**Scientist:** The target is Salmolysin, from the Rhizobium/Agrobacterium group: MDSGAYLASQLAKGFARSLQQRAARLGFSPGQFPVLLELWAEDGLTQKQLLARVDIEQATMANTLARMARDGLIDRRPHPSDKRAQLIFLTDKAKGMEDDAIEAAREADLALFQGFKSFERELTLEYIRRLLDNAKKL

The starting nanobody, numbered sequentially, is: QVQLVESGGGLVQPGGRLRLSCAASGFTFSKFNMQWYRQSPGTERELVAAIDAYEGEADYGDSVKGRFTISRDNAKTTVYLEMNSLKPEDTATYYCSATLLAWQYWGRGTQVTVSS

Predicted structure:
């Protein structure tokens, strides 16, 4: 199985399995992590701002946010100047898990890079980023 | 407001030395892997050196190994590149990069010119 498409598909499943195990222990799902990461960097974003930063479908984002609210990870508050919008804030639960969640996600990635030196890992990621950039141009 | 600001570039003779600095702000610096890239016009960027998050391991591309040293100071939120035995082929714009998982931030770059 030498195709880039096949290899990439299998690799994505591997990364997802690695993160799922660690995420479940901490109380979030892999699909929620990209949103958590954005809100840890900048809290109080609208759904529109999150969609601009996280490359997923609008319906998937809406479902993810609903689930995160149900899981006690986010709260919504009225936007102070736009009545059509709500600001999405992390709960104390979600803020409290940031360090552990980021470390768990790093460990999940590193599990697949066992035996790589730091330069080799970063170069692999750089080449993957170049492939993703080319894919966005299609 | 993430910022990475490189400094320390300049014109230097072959065999010379330079120390680049990259001051970071707007994110939790210690959690990010840090890298130096370089790029000459008309080429793809080249990964030069990498240092892992926290007190992490450093590693280098073959073209600079033994001559360049990457280091980080988490208290000052700064990453460094000590460049020794500089060659004309080291001439490039040097960029600082910070990565955490899929997220990557870039500096604006600093020019290093090694005259032949």

All structures and outcomes here are computed predictions, not measurements, and real binding may differ.

What does the binder substitution Tyr54→Glu do?

Colleague: Tyr54, in CDR2, only grazes the target's Glu103 and Arg106. Predicted affinity is about the same, so the starting design stays. The glutamate finds no steady partner, and there was probably little contact to lose.

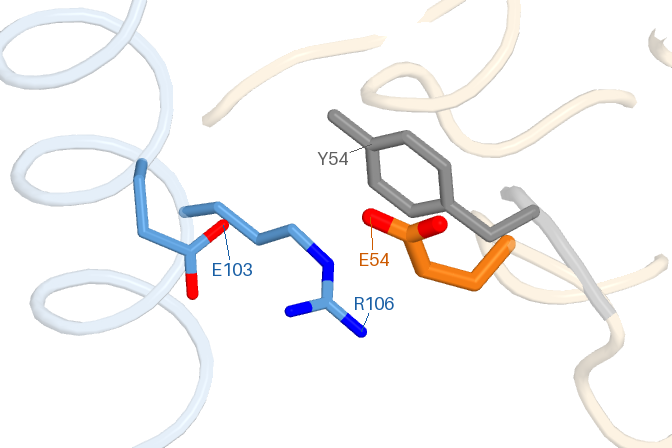
Tyr54→Glu is shown with the old side chain gray, the new one orange, and target Glu103 and Arg106 blue. Throughout, dashed lines are the polar contacts of just the one model drawn; the text counts only contacts that most of the models share.

Scientist: What about Trp103→Phe in CDR3?

Colleague: Trp103 rests against target Leu37 and Glu38. The calculation has no real preference. Phenylalanine keeps only the Leu37 contact, suggesting that a smaller aromatic ring suffices here.

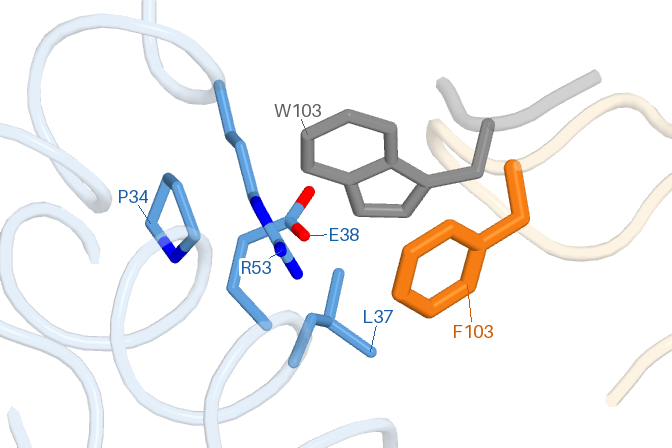
Trp103→Phe is shown with target Pro34, Leu37, Glu38 and Arg53.

Scientist: And Tyr54→Lys with Glu57→Asp, both in CDR2?

Colleague: Tyr54 skims target Glu103 and Arg106, while Glu57 brushes target Ser118. Affinity is expected to stay level. Neither replacement engages firmly, and two hydrogen bonds disappear at no apparent cost: binder Asp52 to target Ser118, and binder Asp59 to the target's Phe119 backbone.

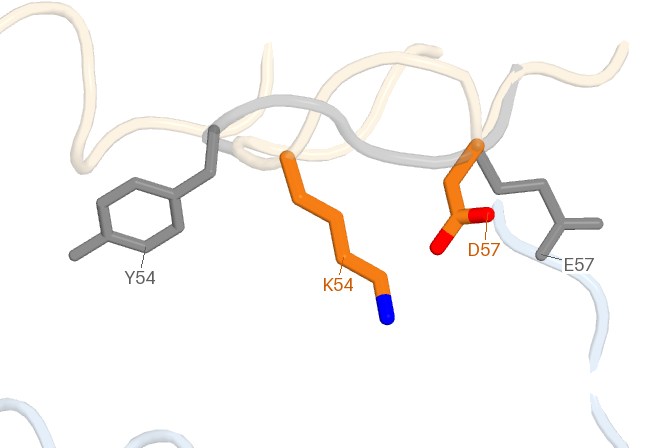
Tyr54→Lys and Glu57→Asp are shown with the old binder overlaid on the new pose.

Scientist: How does Tyr54→Val fare?

Colleague: Replacing that loosely placed ring near target Glu103 and Arg106 leaves predicted affinity similar. Valine does settle against Arg106, but the same two hydrogen bonds are lost, possibly offsetting it.

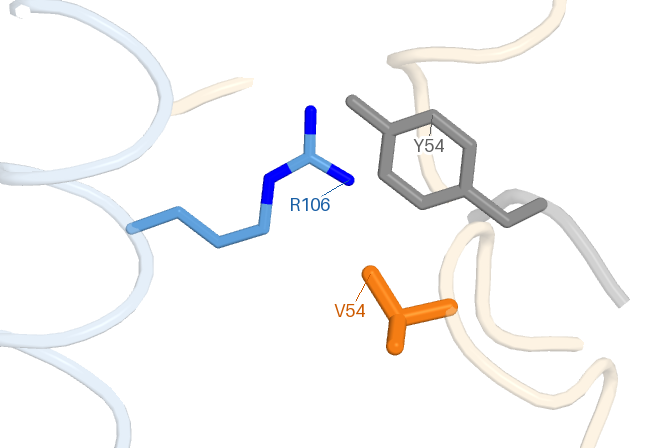
Tyr54→Val is shown by target Arg106, with the old binder overlaid on the new pose.

Scientist: What happens with Leu101→Thr in CDR3?

Colleague: Leu101 lies against target Phe33, Ala105 and Arg106. This candidate is neither favored nor disfavored by the calculation. The shorter, polar threonine reaches only Phe33, though a new hydrogen bond from binder Tyr54 to target Arg106 may compensate.

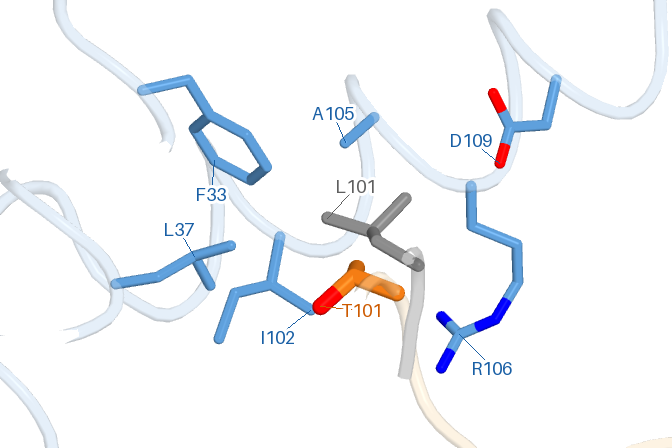
Leu101→Thr is shown with target Phe33, Ala105, Arg106 and their neighbors.

Scientist: And Asp59→His in CDR2?

Colleague: Asp59 leans on target Phe119 and hydrogen-bonds to its backbone. The substitution is predicted to destabilize the complex. Histidine still touches Phe119 but bonds to target Ser118 instead, while binder Asn33 and Gln35 lose their hydrogen bonds to target Glu122. Since earlier candidates lose the backbone bond harmlessly, this wider disturbance may be the problem.

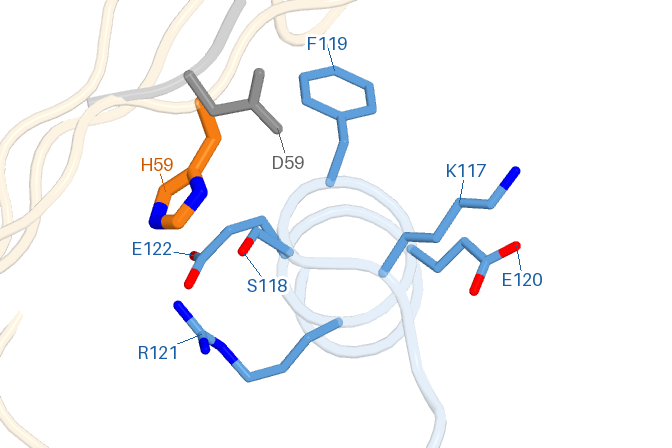
Asp59→His is shown with target Lys117 through Glu122.

Scientist: What does Leu100→Pro do in CDR3?

Colleague: Leu100 sits against target Ile102 and Arg106. Predicted affinity is far lower. Proline makes no lasting contact, and losses spread to the salt bridge between binder Lys31 and target Asp99 and the hydrogen bond between binder Tyr37 and target Glu126. Besides removing hydrophobic contact, proline's constrained backbone probably reshapes the loop.

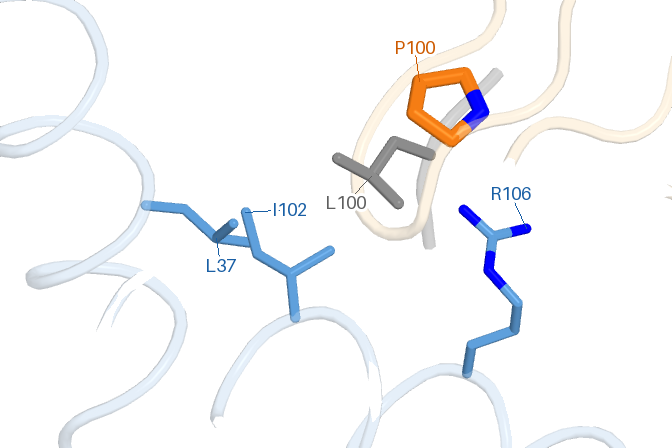
Leu100→Pro is shown with target Leu37, Ile102 and Arg106.

Scientist: How about Asp59→Ala together with Leu100→Ala?

Colleague: Asp59 holds target Phe119, and Leu100 meets target Ile102 and Arg106. The pair is expected to reduce affinity. Ala59 touches target Ser118 and Phe119 without the backbone bond, Ala100 has no steady contact, and the two hydrogen bonds to target Glu122 vanish again. Either truncation could be responsible.

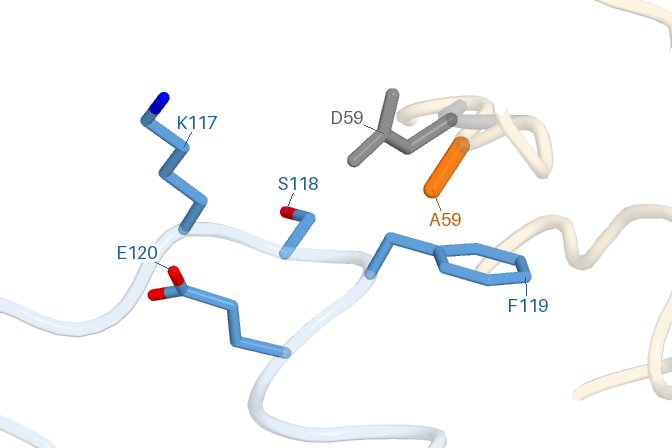
Asp59→Ala is shown with target Lys117 through Glu120.

Scientist: And Lys31→Asp in CDR1?

Colleague: Lys31 forms a salt bridge with target Asp99. Predicted affinity hardly moves, so the starting design remains the best design so far. Aspartate gives up the bridge and merely brushes target Arg106, which suggests that this charge pair alone contributes little.

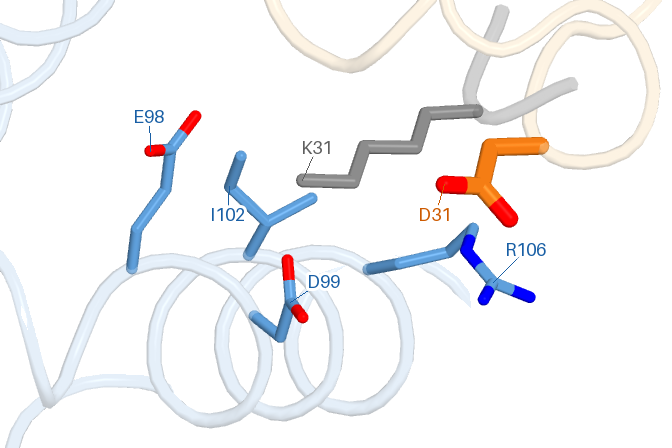
Lys31→Asp is shown with target Glu98, Asp99, Ile102 and Arg106.

Scientist: What about Lys31→Arg with Ala50→Met?

Colleague: Lys31 pairs with target Asp99, and Ala50, in CDR2, touches target Glu122. This candidate is expected to enhance affinity, and both substitutions are carried forward. Arginine keeps the bridge and adds contact with target Ile102, while methionine stretches across target Ser118, Phe119 and Glu122. The extra packing probably helps, but neither substitution can be credited alone.

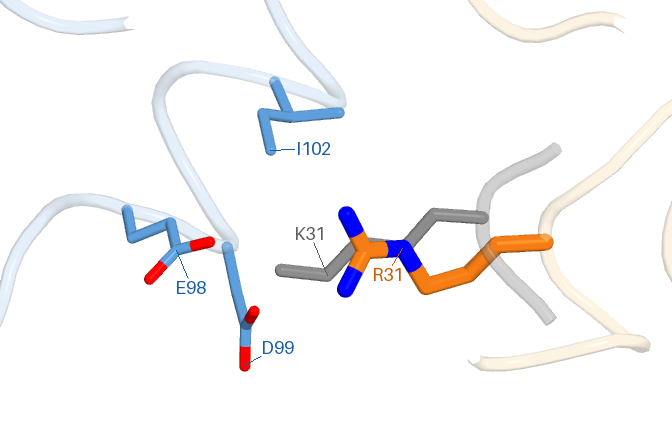
Lys31→Arg is shown with target Glu98, Asp99 and Ile102.

Scientist: What does Tyr54→Glu do on this background?

Colleague: Tyr54 still only grazes target Glu103 and Arg106. The calculation is again indifferent, and tyrosine stays. Glutamate forms no steady contact despite the positively charged Arg106 nearby, so the position seems peripheral.

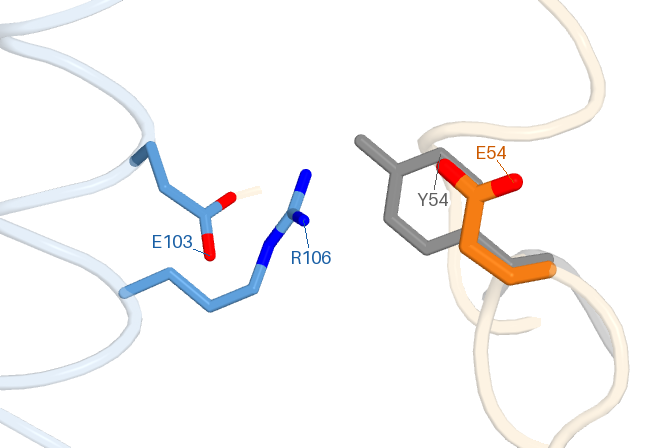
Tyr54→Glu is shown with target Glu103 and Arg106.

Scientist: How does Leu101→Phe fare?

Colleague: In the best design so far, Leu101 contacts target Phe33, Ile102 and Ala105. The substitution is predicted to stabilize the complex and is kept. Phenylalanine retains those partners and adds target Leu37 and Arg106, while binder Trp103 gains packing and a hydrogen bond with target Glu38. The broad ring likely fills this mostly hydrophobic patch between helices better than leucine or threonine.

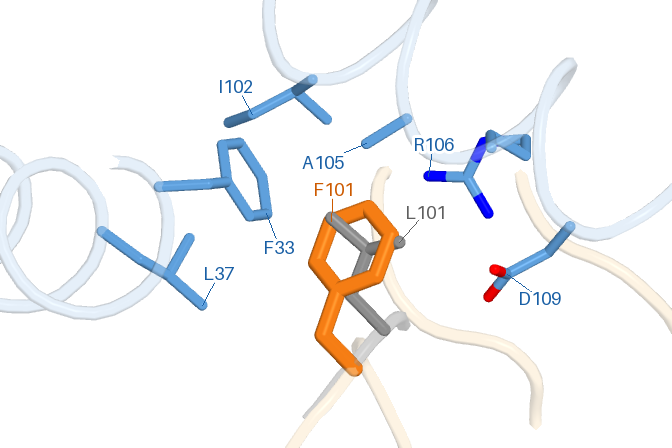
Leu101→Phe is shown with target Phe33, Leu37, Ile102, Ala105, Arg106 and Asp109.

Scientist: And Ala102→His, next door in CDR3?

Colleague: Ala102 has no lasting contact with the target. Predicted affinity is higher, making this the best design so far. Histidine lies against target Pro34, Leu37 and Glu38 and hydrogen-bonds to Glu38. Its polar ring seems to suit a mixed nonpolar and acidic surface beyond alanine's reach.

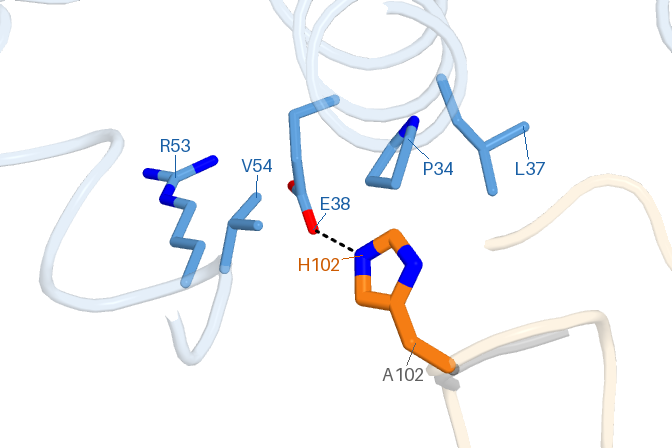
Ala102→His is shown with target Pro34, Leu37, Glu38, Arg53 and Val54.

Scientist: What happens with Asp59→Thr plus Thr99→Ser?

Colleague: Asp59 now touches target Ser118 and Phe119, still bonding to the latter's backbone, and Thr99, in CDR3, skims target Glu122 and Arg129. The pair is disfavored by the calculation and dropped. Thr59 keeps only the Phe119 packing, binder Met50 loses contact with Phe119, and binder Glu57 loses a hydrogen bond to Ser118. Ser99 sits much as threonine did, so position 59 is the likelier cause, though it is not isolated.

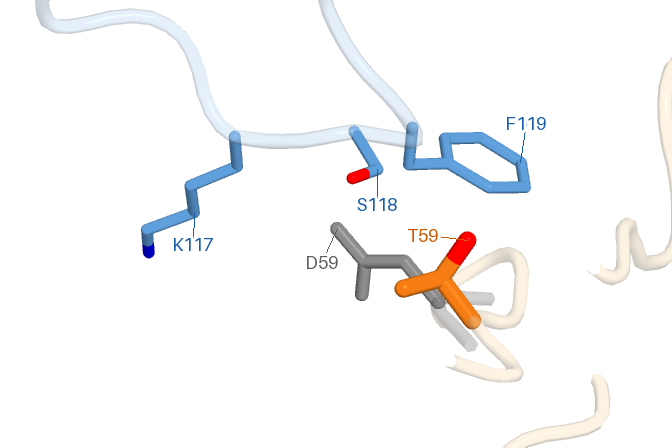
Asp59→Thr is shown with target Lys117, Ser118 and Phe119.

Scientist: How about Gln35→His in CDR1?

Colleague: Gln35 rests against target Glu122 and hydrogen-bonds to it. No clear change in affinity is expected, so glutamine stays. Histidine preserves both interactions, and binder Asn33 also bonds to Glu122. Either hydrogen-bond donor appears adequate.

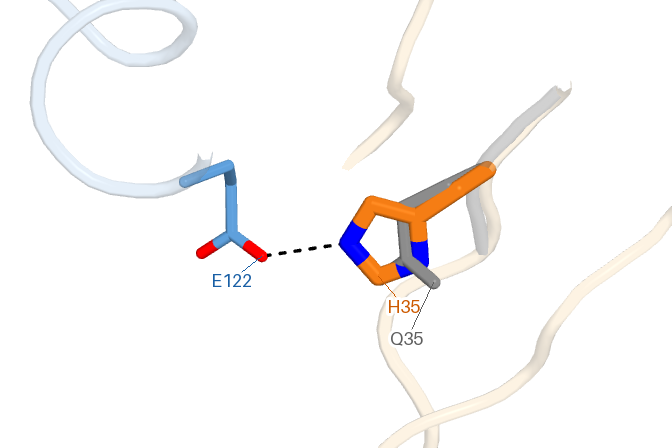
Gln35→His is shown with target Glu122.

Scientist: And Glu57→Asp by itself?

Colleague: Glu57 hydrogen-bonds to target Ser118 in the best design so far. Predicted affinity is essentially unchanged, and the substitution is not kept. The shorter aspartate only brushes Ser118, implying that this bond is dispensable.

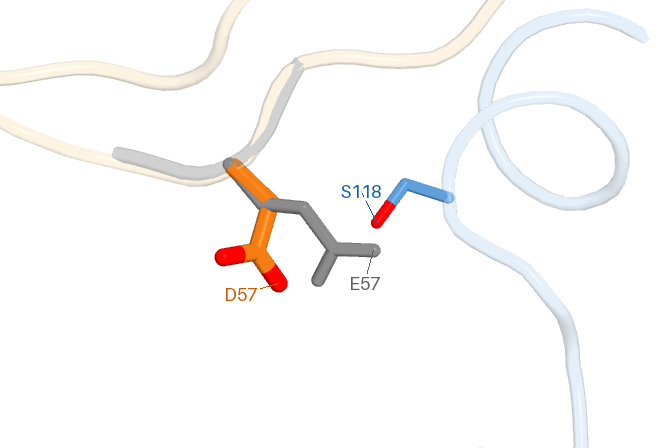
Glu57→Asp is shown with target Ser118.

Scientist: Which design is best overall?

Colleague: The one carrying Lys31→Arg, Ala50→Met, Leu101→Phe and Ala102→His. Its predicted affinity is far higher than the starting design's, and its interface is modelled with confidence. Its sequence is: QVQLVESGGGLVQPGGRLRLSCAASGFTFSRFNMQWYRQSPGTERELVAMIDAYEGEADYGDSVKGRFTISRDNAKTTVYLEMNSLKPEDTATYYCSATLFHWQYWGRGTQVTVSS

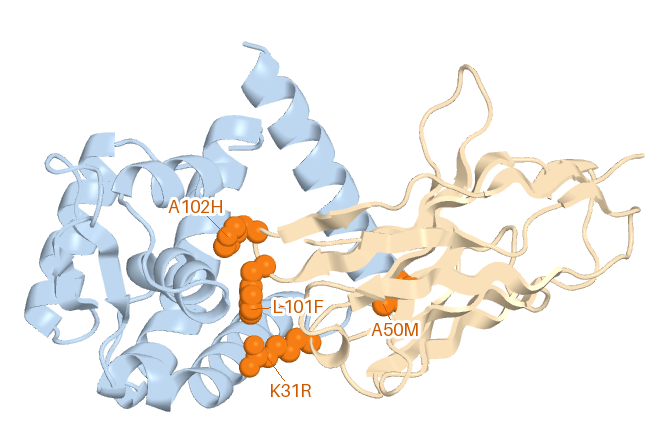
The final complex is shown with the target pale blue, the binder pale orange and the substituted side chains as orange spheres.

Scientist: So what does this target want from a binder?

Colleague: The predictions favor rings in CDR3: phenylalanine at binder position 101 for the hydrophobic patch around target Phe33, and histidine at 102 to pack and hydrogen-bond at target Glu38. Either tryptophan or phenylalanine serves at 103. They also favor Arg31 and Met50 together, long side chains that reach target Ile102 and Phe119 respectively.

The preferred model keeps a hydrogen-bond donor at binder position 35 for target Glu122. Its framework also takes part, with Tyr37 and Arg45 engaging target Glu126 and Leu47 against target Phe119, although these positions are untested. Binder positions 54 and 57 tolerate the substitutions tried but gain nothing from them.

The predictions argue for keeping the binder's Asp59 and Leu100, since every candidate replacing either is disfavored, and above all for avoiding proline at 100.